The target is 2-amino-4-hydroxy-6-hydroxymethyldihydropteridine pyrophosphokinase from Verrucomicrobiota.

Target sequence: MKVGIGVGTNQGKREEQIREALAFLKRLTEGEHFLCSSIWETEPVDCPIGSPPFLNCVVEIDTSLSSRSLLQRLQDFEISQGRLPLSEREKNGPRPIDLDILYYGSNIIVEPDLLIPHPRICQRRFVLGPLAEIRPELILPGYSKTIKSLLHELDKNNTRLDKTPEK

Starting nanobody, numbered sequentially: EVQLVESGGGLVQPGGSLRLSCAASDYTFDFTVAGWYRQAPGKGREFVAAITIVGATVYADSVKGRFTISRDNSKNTVYLQMNSLRAEDTAVYYCAAADRYQSRLAYWGQGTQVTVSS

Structure prediction before any mutation:
């Protein structure tokens, strides 16, 4: 089963946290299948002023785990990283690494705590961009357009409203 | 606060039909996923059907071919057409949804009773 996983962090040693997550996902994949996007740096949205930028990437692995078992493995990894030396600031505690299931083969899964495809993929440039690097021609269940086309539409509709950094 | 309100439940004979509706209290509510769960007495809540904002549908095996989920985007309303009803379909049916800001089913209705009985 080909599974897309979003990886994001904005706390602590962000690059090190990404590297640890990628190592974990590389051990989790079956066989040799491991696609990884470049790392994107994005501005925090809906975060306190002064929040550090996010680092994001997208990975595709091959797994025989069920979607529920995969979710548990990802959550266990997140917990293990959240108990690490969060350089906590009393008001701005660090956010640990986030691992999100973006898609699970061509399946649609609707469980109270697990929605696949991830419901916000098409609204998030920091997901579509990295995903387009590794799977530009992917068509998610229920969609008629490729990831590349969805990214183009997102950029068209939101370039002025999403307030990209301007100099 | 957004509330989901189900309607259309009732008493029906085996083989009959009912159409459930689920409407959001806030007409500006824009769901990315909406669906139906049901709970029979003494049982856990089980998935029935769901529809995404792009119209993709998924059904539990027990209802495929008998139930149809649909949506009316202009009214932010989701429907469940239930045909060929059986006694085992007797349950409270709950509407549930996620909006574009949620990655889980964060909104739940209070439920509507469906009873299939002679």
């Amino acid at each position: 089963m080909k599974v897309g996983i979003g990886v994001g962090t904005n706390q602590g040693k962000r690059e090190e946290q990404i590297r640890e997550a990628l190592a974990f996902l590389k051990r989790l994949t079956e066989g040799e299948h491991f696609l990884c996007s470049s790392i994107w740096e994005t501005e925090p949205v809906d975060c306190p002023i002064g929040s550090p930028p996010f680092l994001n990437c997208v990975v595709e692995i091959d797994t025989s785990l069920s979607s529920r078992s995969l979710l548990q493995r990802l959550q266990d990894f997140e917990i293990s990283q959240g108990r690490l030396p969060l350089s906590e600031r009393e008001k701005n505690g660090p956010r640990p690494i986030d691992l999100d299931i973006l898609y699970y083969g061509s399946n649609i899964i609707v469980e109270p705590d697990l929605l696949i495809p991830h419901p916000r993929i098409c609204q998030r440039r920091f997901v579509l961009g990295p995903l387009a690097e590794i799977r530009p021609e992917l068509i998610l269940p229920g969609y008629s357009k490729t990831i590349k086309s969805l990214l183009h539409e997102l950029d068209k509709n939101n370039t002025r409203l999403d307030k990209t950094p301007e100099k | 606060e957004v509330q989901l309100v189900e309607s259309g439940g009732g008493l029906v004979q085996p083989g009959g039909s009912l159409r459930l509706s689920c409407a959001a209290s806030d007409y500006t509510f824009d769901f990315t996923v909406a669906g139906w769960y049901r709970q029979a007495p003494g049982k856990g809540r089980e998935f029935v059907a769901a529809i995404t904002i792009v119209g993709a549908t998924v059904y539990a095996d027990s209802v495929k071919g008998r139930f149809t989920i649909s949506r009316d985007n202009s009214k932010n309303t989701v429907y469940l057409q239930m045909n060929s009803l059986r006694a085992e379909d007797t349950a409270v049916y709950y509407c549930a949804a996620a909006d574009r800001y949620q990655s889980r089913l964060a909104y739940w209705g209070q439920g509507t009773q469906v009873t299939v009985s002679s």

All structures and effects described here come from computational prediction rather than experiment.

## Design 1: CDR3

Y101Q with L105S is expected to reduce affinity greatly relative to the starting nanobody. Binder L105 originally lies against target V110, P112 and L115, while the Y101 backbone hydrogen-bonds to target R120. The variant cannot be placed reliably, but small, polar serine would plausibly cover that hydrophobic patch poorly.

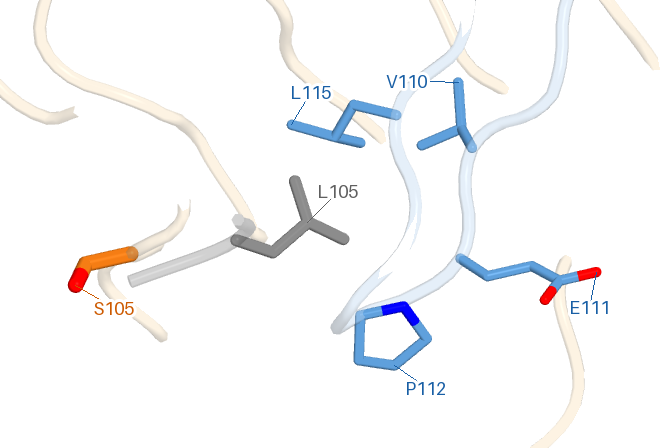
L105S on the earlier pose, with the old side chain gray, the new orange, and target V110, E111, P112 and L115 blue. These views use one predicted model apiece and draw its polar contacts as dashes; the text counts only contacts that most of the models share.

## Design 2: CDR2 and CDR3

A large loss of affinity is predicted for A50K, A56P, V58R and L105E. Binder A50, V58 and L105 meet nonpolar target residues, including I108 and V110. Burying charges there is probably costly, although no dependable pose shows the new contacts.

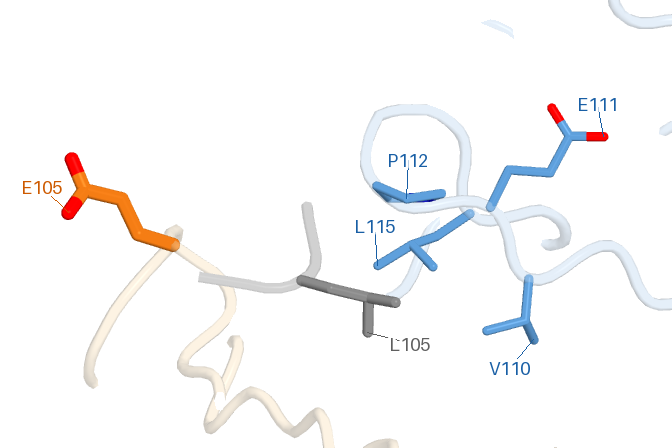
L105E on the earlier pose, beside target V110, E111, P112 and L115.

## Design 3: CDR1 and CDR3

Together, V33T, A98S, R100E and Q102T are expected to reduce affinity. Binder T33 keeps target V110 and adds L115, and binder T32 gains target R120. These gains may not offset binder Y37 losing target P112 and Y101 losing its backbone bond to R120.

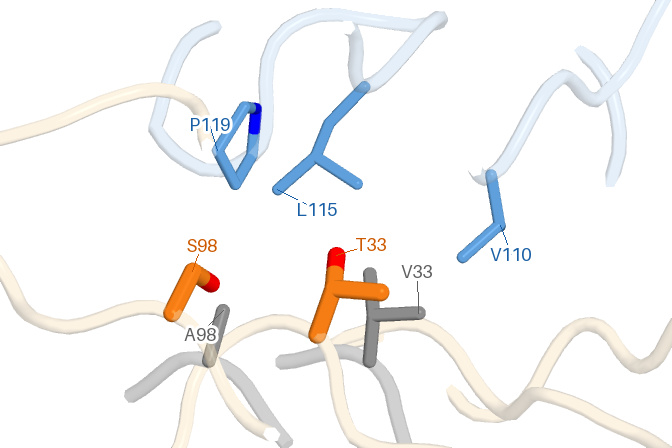
V33T and A98S with target V110, L115 and P119.

## Design 4: CDR3

A98S with Y101R leaves predicted affinity essentially unchanged and is not retained. Serine, like alanine, only grazes target L115. R101 lacks the backbone bond to target R120, suggesting that this bond is dispensable in the starting pose.

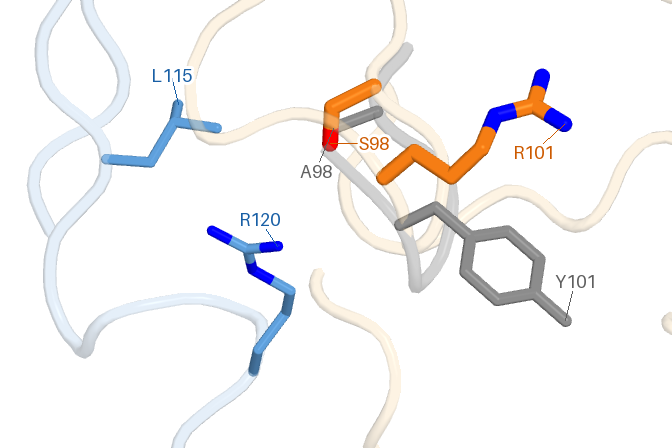
Y101R and A98S with target L115 and R120.

## Design 5: CDR2 and CDR3

Combining V58F and S103G is expected to reduce affinity sharply. Binder V58 rests on target I108, whereas binder S103 makes only marginal contact. Phenylalanine may crowd I108 and glycine may loosen CDR3, but the variant's placement is uncertain.

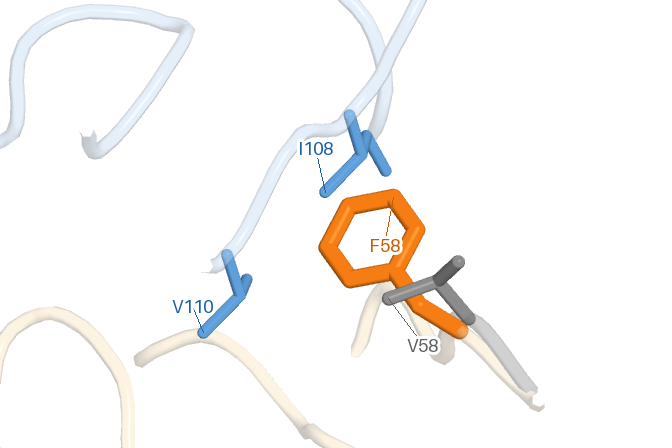
V58F on the earlier pose, beside target I108 and V110.

## Design 6: All three CDRs

With T32Y, A50S and R104E, predicted affinity falls steeply. No reliable pose emerges. Of the original residues, only A50 sits firmly against the target, at V110, where a hydroxyl may be unwelcome. Added bulk at binder position 32 or charge reversal near target D113 could also contribute.

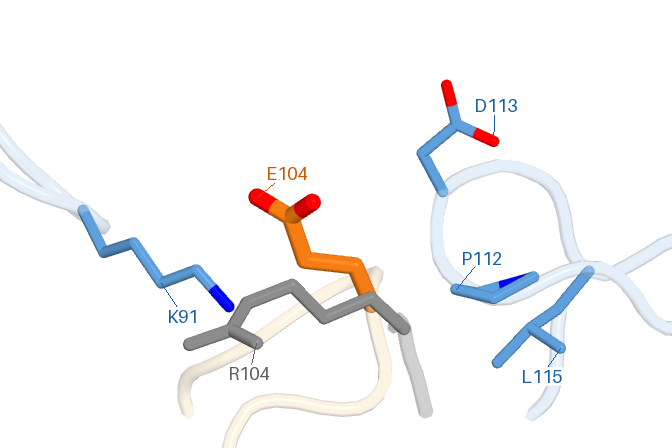
R104E with target K91, P112, D113 and L115.

## Design 7: CDR2 and CDR3

I53E, V54G and R100E are expected to reduce affinity. Glycine gives up valine's packing against target G142 and Y143, and neither glutamate forms a salt bridge. Binder L105 gains target E111, while Y101 loses its backbone bond to target R120.

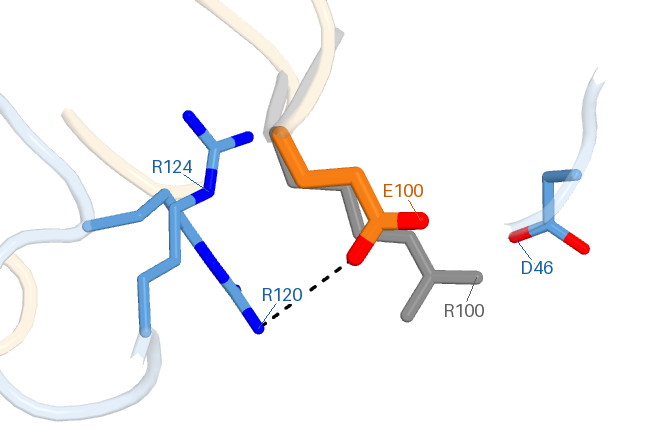
R100E near target D46, R120 and R124, with the old binder superimposed on the new pose.

## Design 8: CDR2 and CDR3

Lower affinity is also predicted for V58I with Y101W. Isoleucine adds target V110, tryptophan reaches target V45 and D46, and binder Y107 hydrogen-bonds to target K91. Binder L105 loses V110, however, so the peripheral gains may come at the expense of central packing.

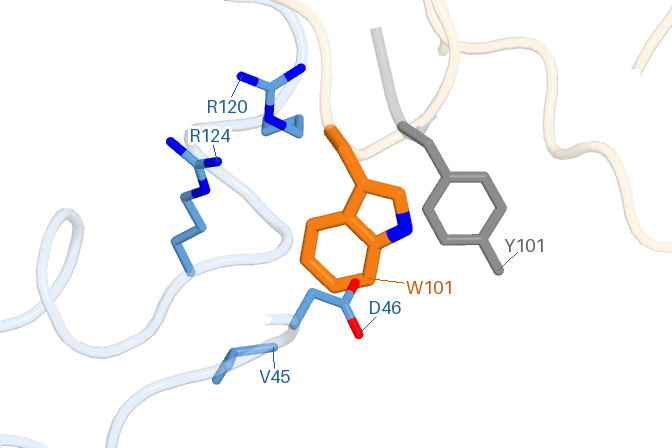
Y101W with target V45, D46, R120 and R124.

## Design 9: CDR3

The pair R100Y and S103G is expected to reduce affinity. Tyrosine turns arginine's glancing contacts into a backbone bond to target R120 and packing against Q123, but binder Y37 loses target P112. That loss, or glycine's flexibility, may outweigh the gains.

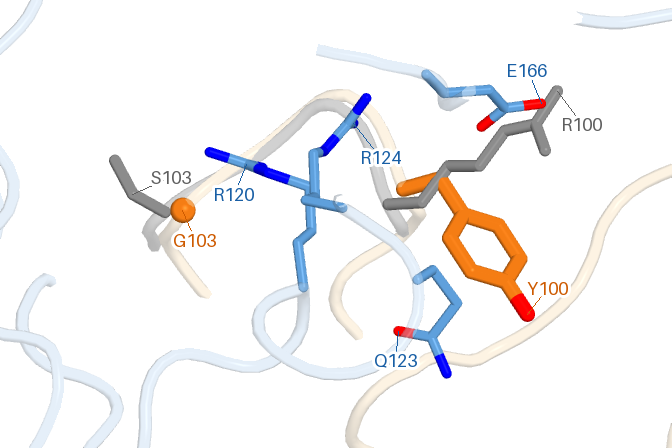
R100Y and S103G near target R120, Q123, R124 and E166, with the old binder on the new pose.

## Design 10: CDR1 and CDR3

T32Y with L105M brings a large predicted drop in affinity. The complex cannot be modelled with confidence. Methionine is hydrophobic but may fit target V110, P112 and L115 less well than branched leucine; the bulky tyrosine could equally be responsible.

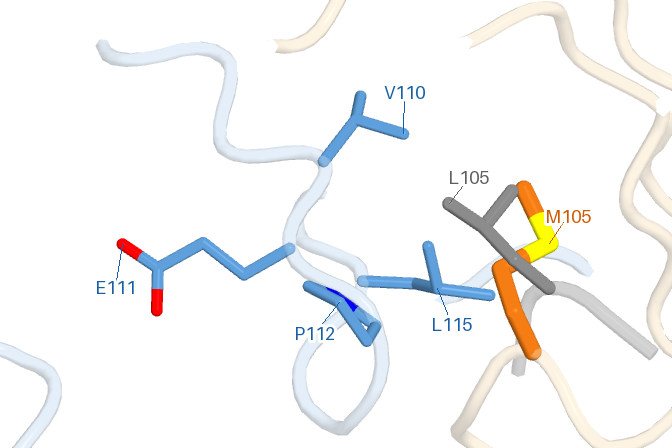
L105M with target V110, E111, P112 and L115.

## Design 11: CDR1 and CDR3

F31L, Y101E and Q102G are expected to enhance affinity, and this variant replaces the start as the best design so far. The pose shifts. Where Y101 bonded to target R120, E101 forms a salt bridge with target R95 and a backbone bond to H118. Binder D30 gains a salt bridge with target R120 and a hydrogen bond to Q123, and binder T32 settles against R120.

Acidic groups appear to suit this arginine-rich surface, and glycine may let CDR3 adapt to it. Neither residue at binder position 31 makes steady contact, and no substitution can be credited individually.

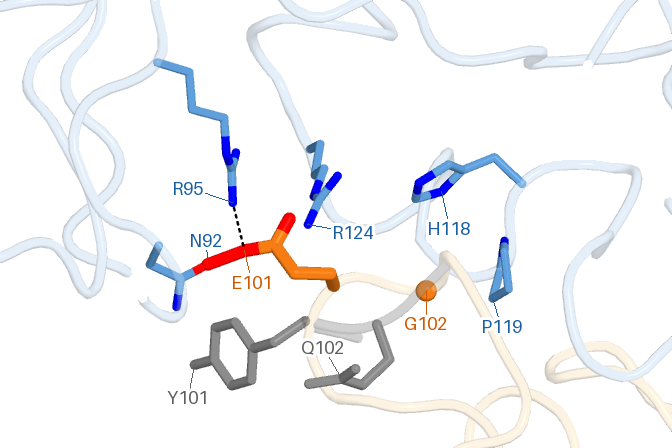
Y101E and Q102G near target R95, H118, P119 and R124, with the old binder on the new pose.

## Design 12: CDR1 and CDR3

Against design 11, D30E, G102H and R104M are expected to reduce affinity greatly. E30 keeps the charge but loses aspartate's bonds to target R120 and Q123. H102 makes no stable contact, and M104 remains peripheral. Binder T32, I53 and E101 also lose interactions, suggesting a disturbance across the loops.

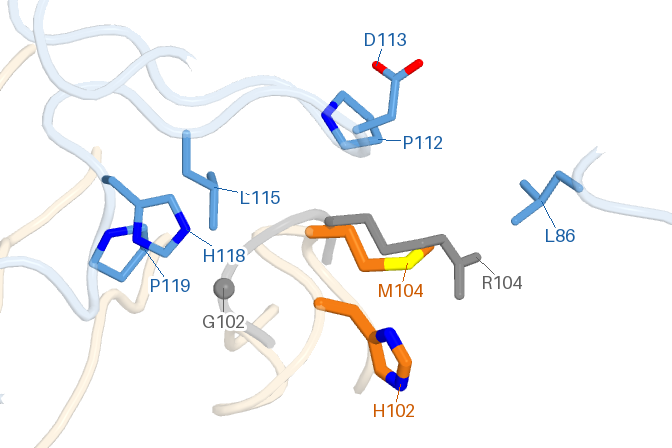
R104M and G102H with target P112, D113, L115, H118 and P119.

## Design 13: CDR3

Predicted affinity declines with D99N, E101D, G102Y and S103L. Leucine gains packing against target H118 and P119, but D101 loses glutamate's interactions, and binder D30 and T32 release target R120. Aspartate may be too short, or the loop may need glycine at 102.

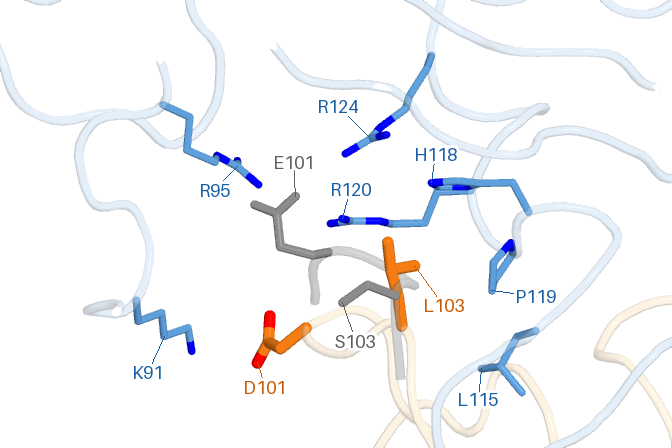
S103L and E101D with target R95, H118, P119 and R120.

## Design 14: CDR2 and CDR3

I53P with R100L is expected to reduce affinity. Proline trades target C122 and Q123 for P119, while L100 keeps the backbone bond to target R120 and adds one to R124. Binder D30 loses its salt bridge, a possible cost that these contacts do not repay.

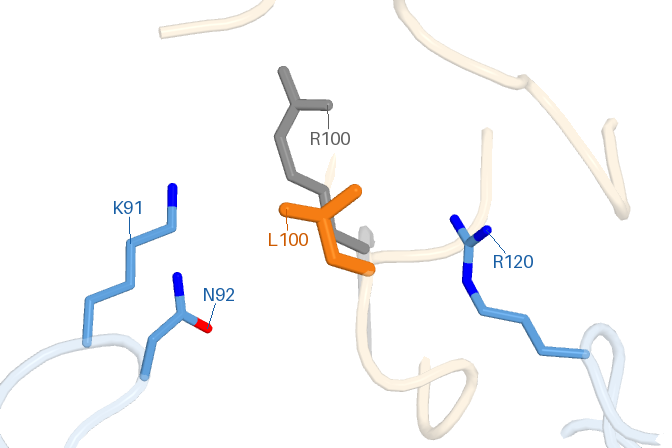
R100L with target K91, N92 and R120.

## Design 15: CDR3

The reversions E101Y and G102Q cause a large loss of predicted affinity. Tyrosine leans on target K91 instead of bonding to R95 and H118, and glutamine merely brushes target P119. Binder D30, V33 and I53 also lose contacts. Because L31 remains, the result supports the importance of E101 and G102, without separating them.

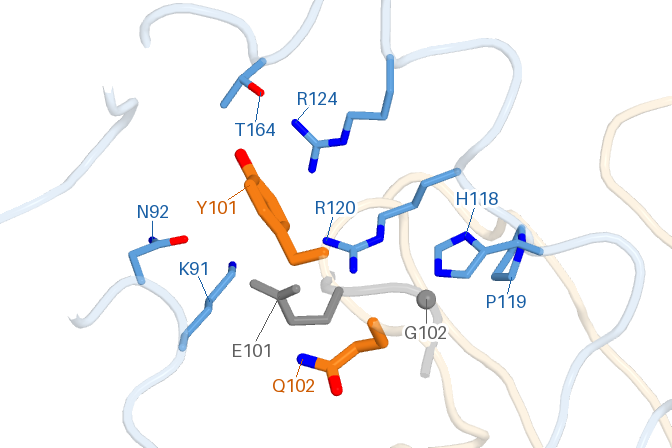
E101Y and G102Q with target K91, H118, P119 and R120.

## Design 16: CDR1 and CDR2

V33T, T52I, I53P and V54G are expected to enhance affinity over design 11, and all are carried forward. I52 packs against target I108, which threonine only skimmed, plausibly improving the hydrophobic match. T33 retains target V110 and P119, P53 moves to P119, and G54 loosens contact with target G142 and Y143.

Binder L31 now makes backbone bonds to target R120 and Q123, replacing the interactions of D30 and T32. V33T, I53P and V54G each appear in earlier unfavorable combinations, so those outcomes need not condemn the individual substitutions.

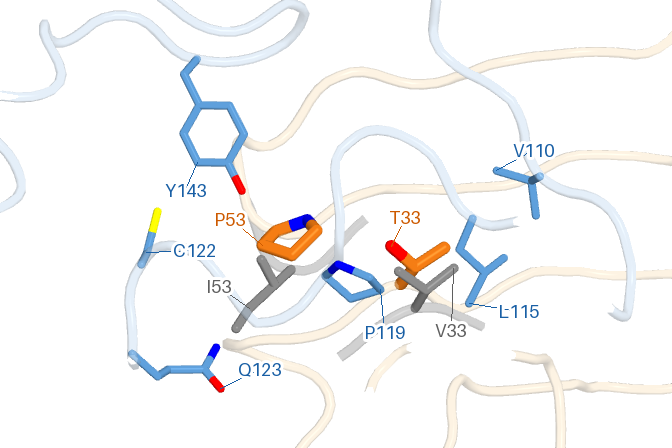
I53P and V33T with target V110, P119, C122 and Q123.

## Design 17: CDR2 and CDR3

Adding A56G and S103A is expected to enhance affinity further, and both are kept. G56 replaces alanine's packing against target G142 with a hydrogen bond between backbones, perhaps because glycine allows a closer approach. Binder I52 gains target Y143, although binder Y37 loses target P112. A103, like serine, only grazes target D113, L114 and L115.

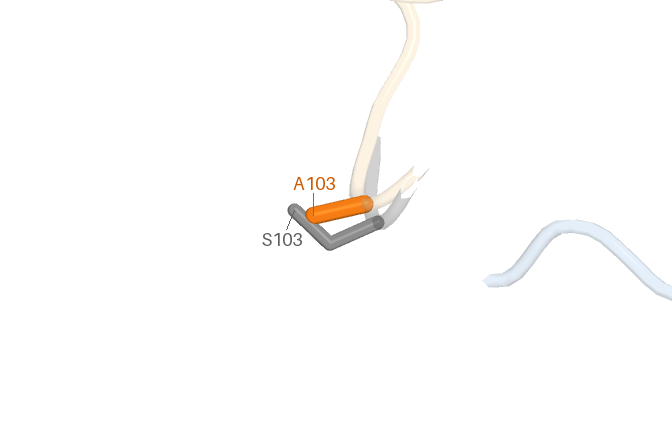
S103A, with no target residue near enough to draw.

## What the predictions favor

Design 17 is the best overall, with a confidently modelled interface and much higher expected affinity than the start.

Final sequence: EVQLVESGGGLVQPGGSLRLSCAASDYTFDLTTAGWYRQAPGKGREFVAAIIPGGGTVYADSVKGRFTISRDNSKNTVYLQMNSLRAEDTAVYYCAAADREGARLAYWGQGTQVTVSS

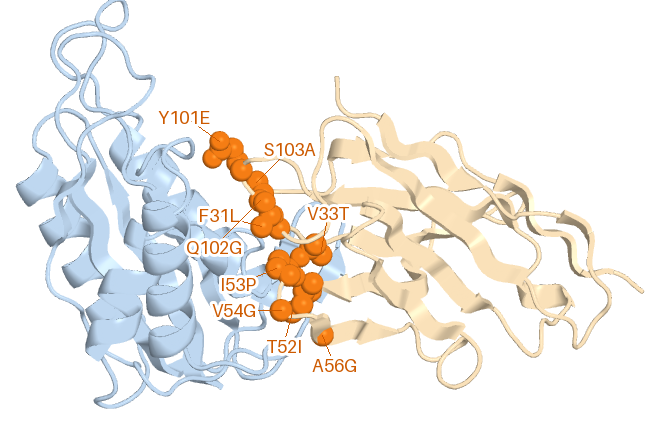
The final complex, with the target pale blue, the binder pale orange and substituted side chains as orange spheres.

The predictions favor a hydrophobic binder surface over target I108, V110, P112 and L115. Binder F47 and small A50 cover V110, aliphatic I52 and V58 cover I108, and L105 covers P112 and L115. Binder Y37 and L105 also hydrogen-bond to this stretch of target backbone.

Around target H118 to R124, they favor backbone bonds from binder L31, D99, R100 and E101, with compact T33, P53 and A98 against target P119. Glutamate at 101, whose final salt bridge is with target R124, is favored alongside glycine at 102. Glycine at 56 appears to suit target G142.

Changes to avoid, though tested only in combination, are replacing L105, placing polar or charged residues at 50, and enlarging 32, 58 or the glycine at 102. Extra peripheral contacts do not by themselves raise predicted affinity.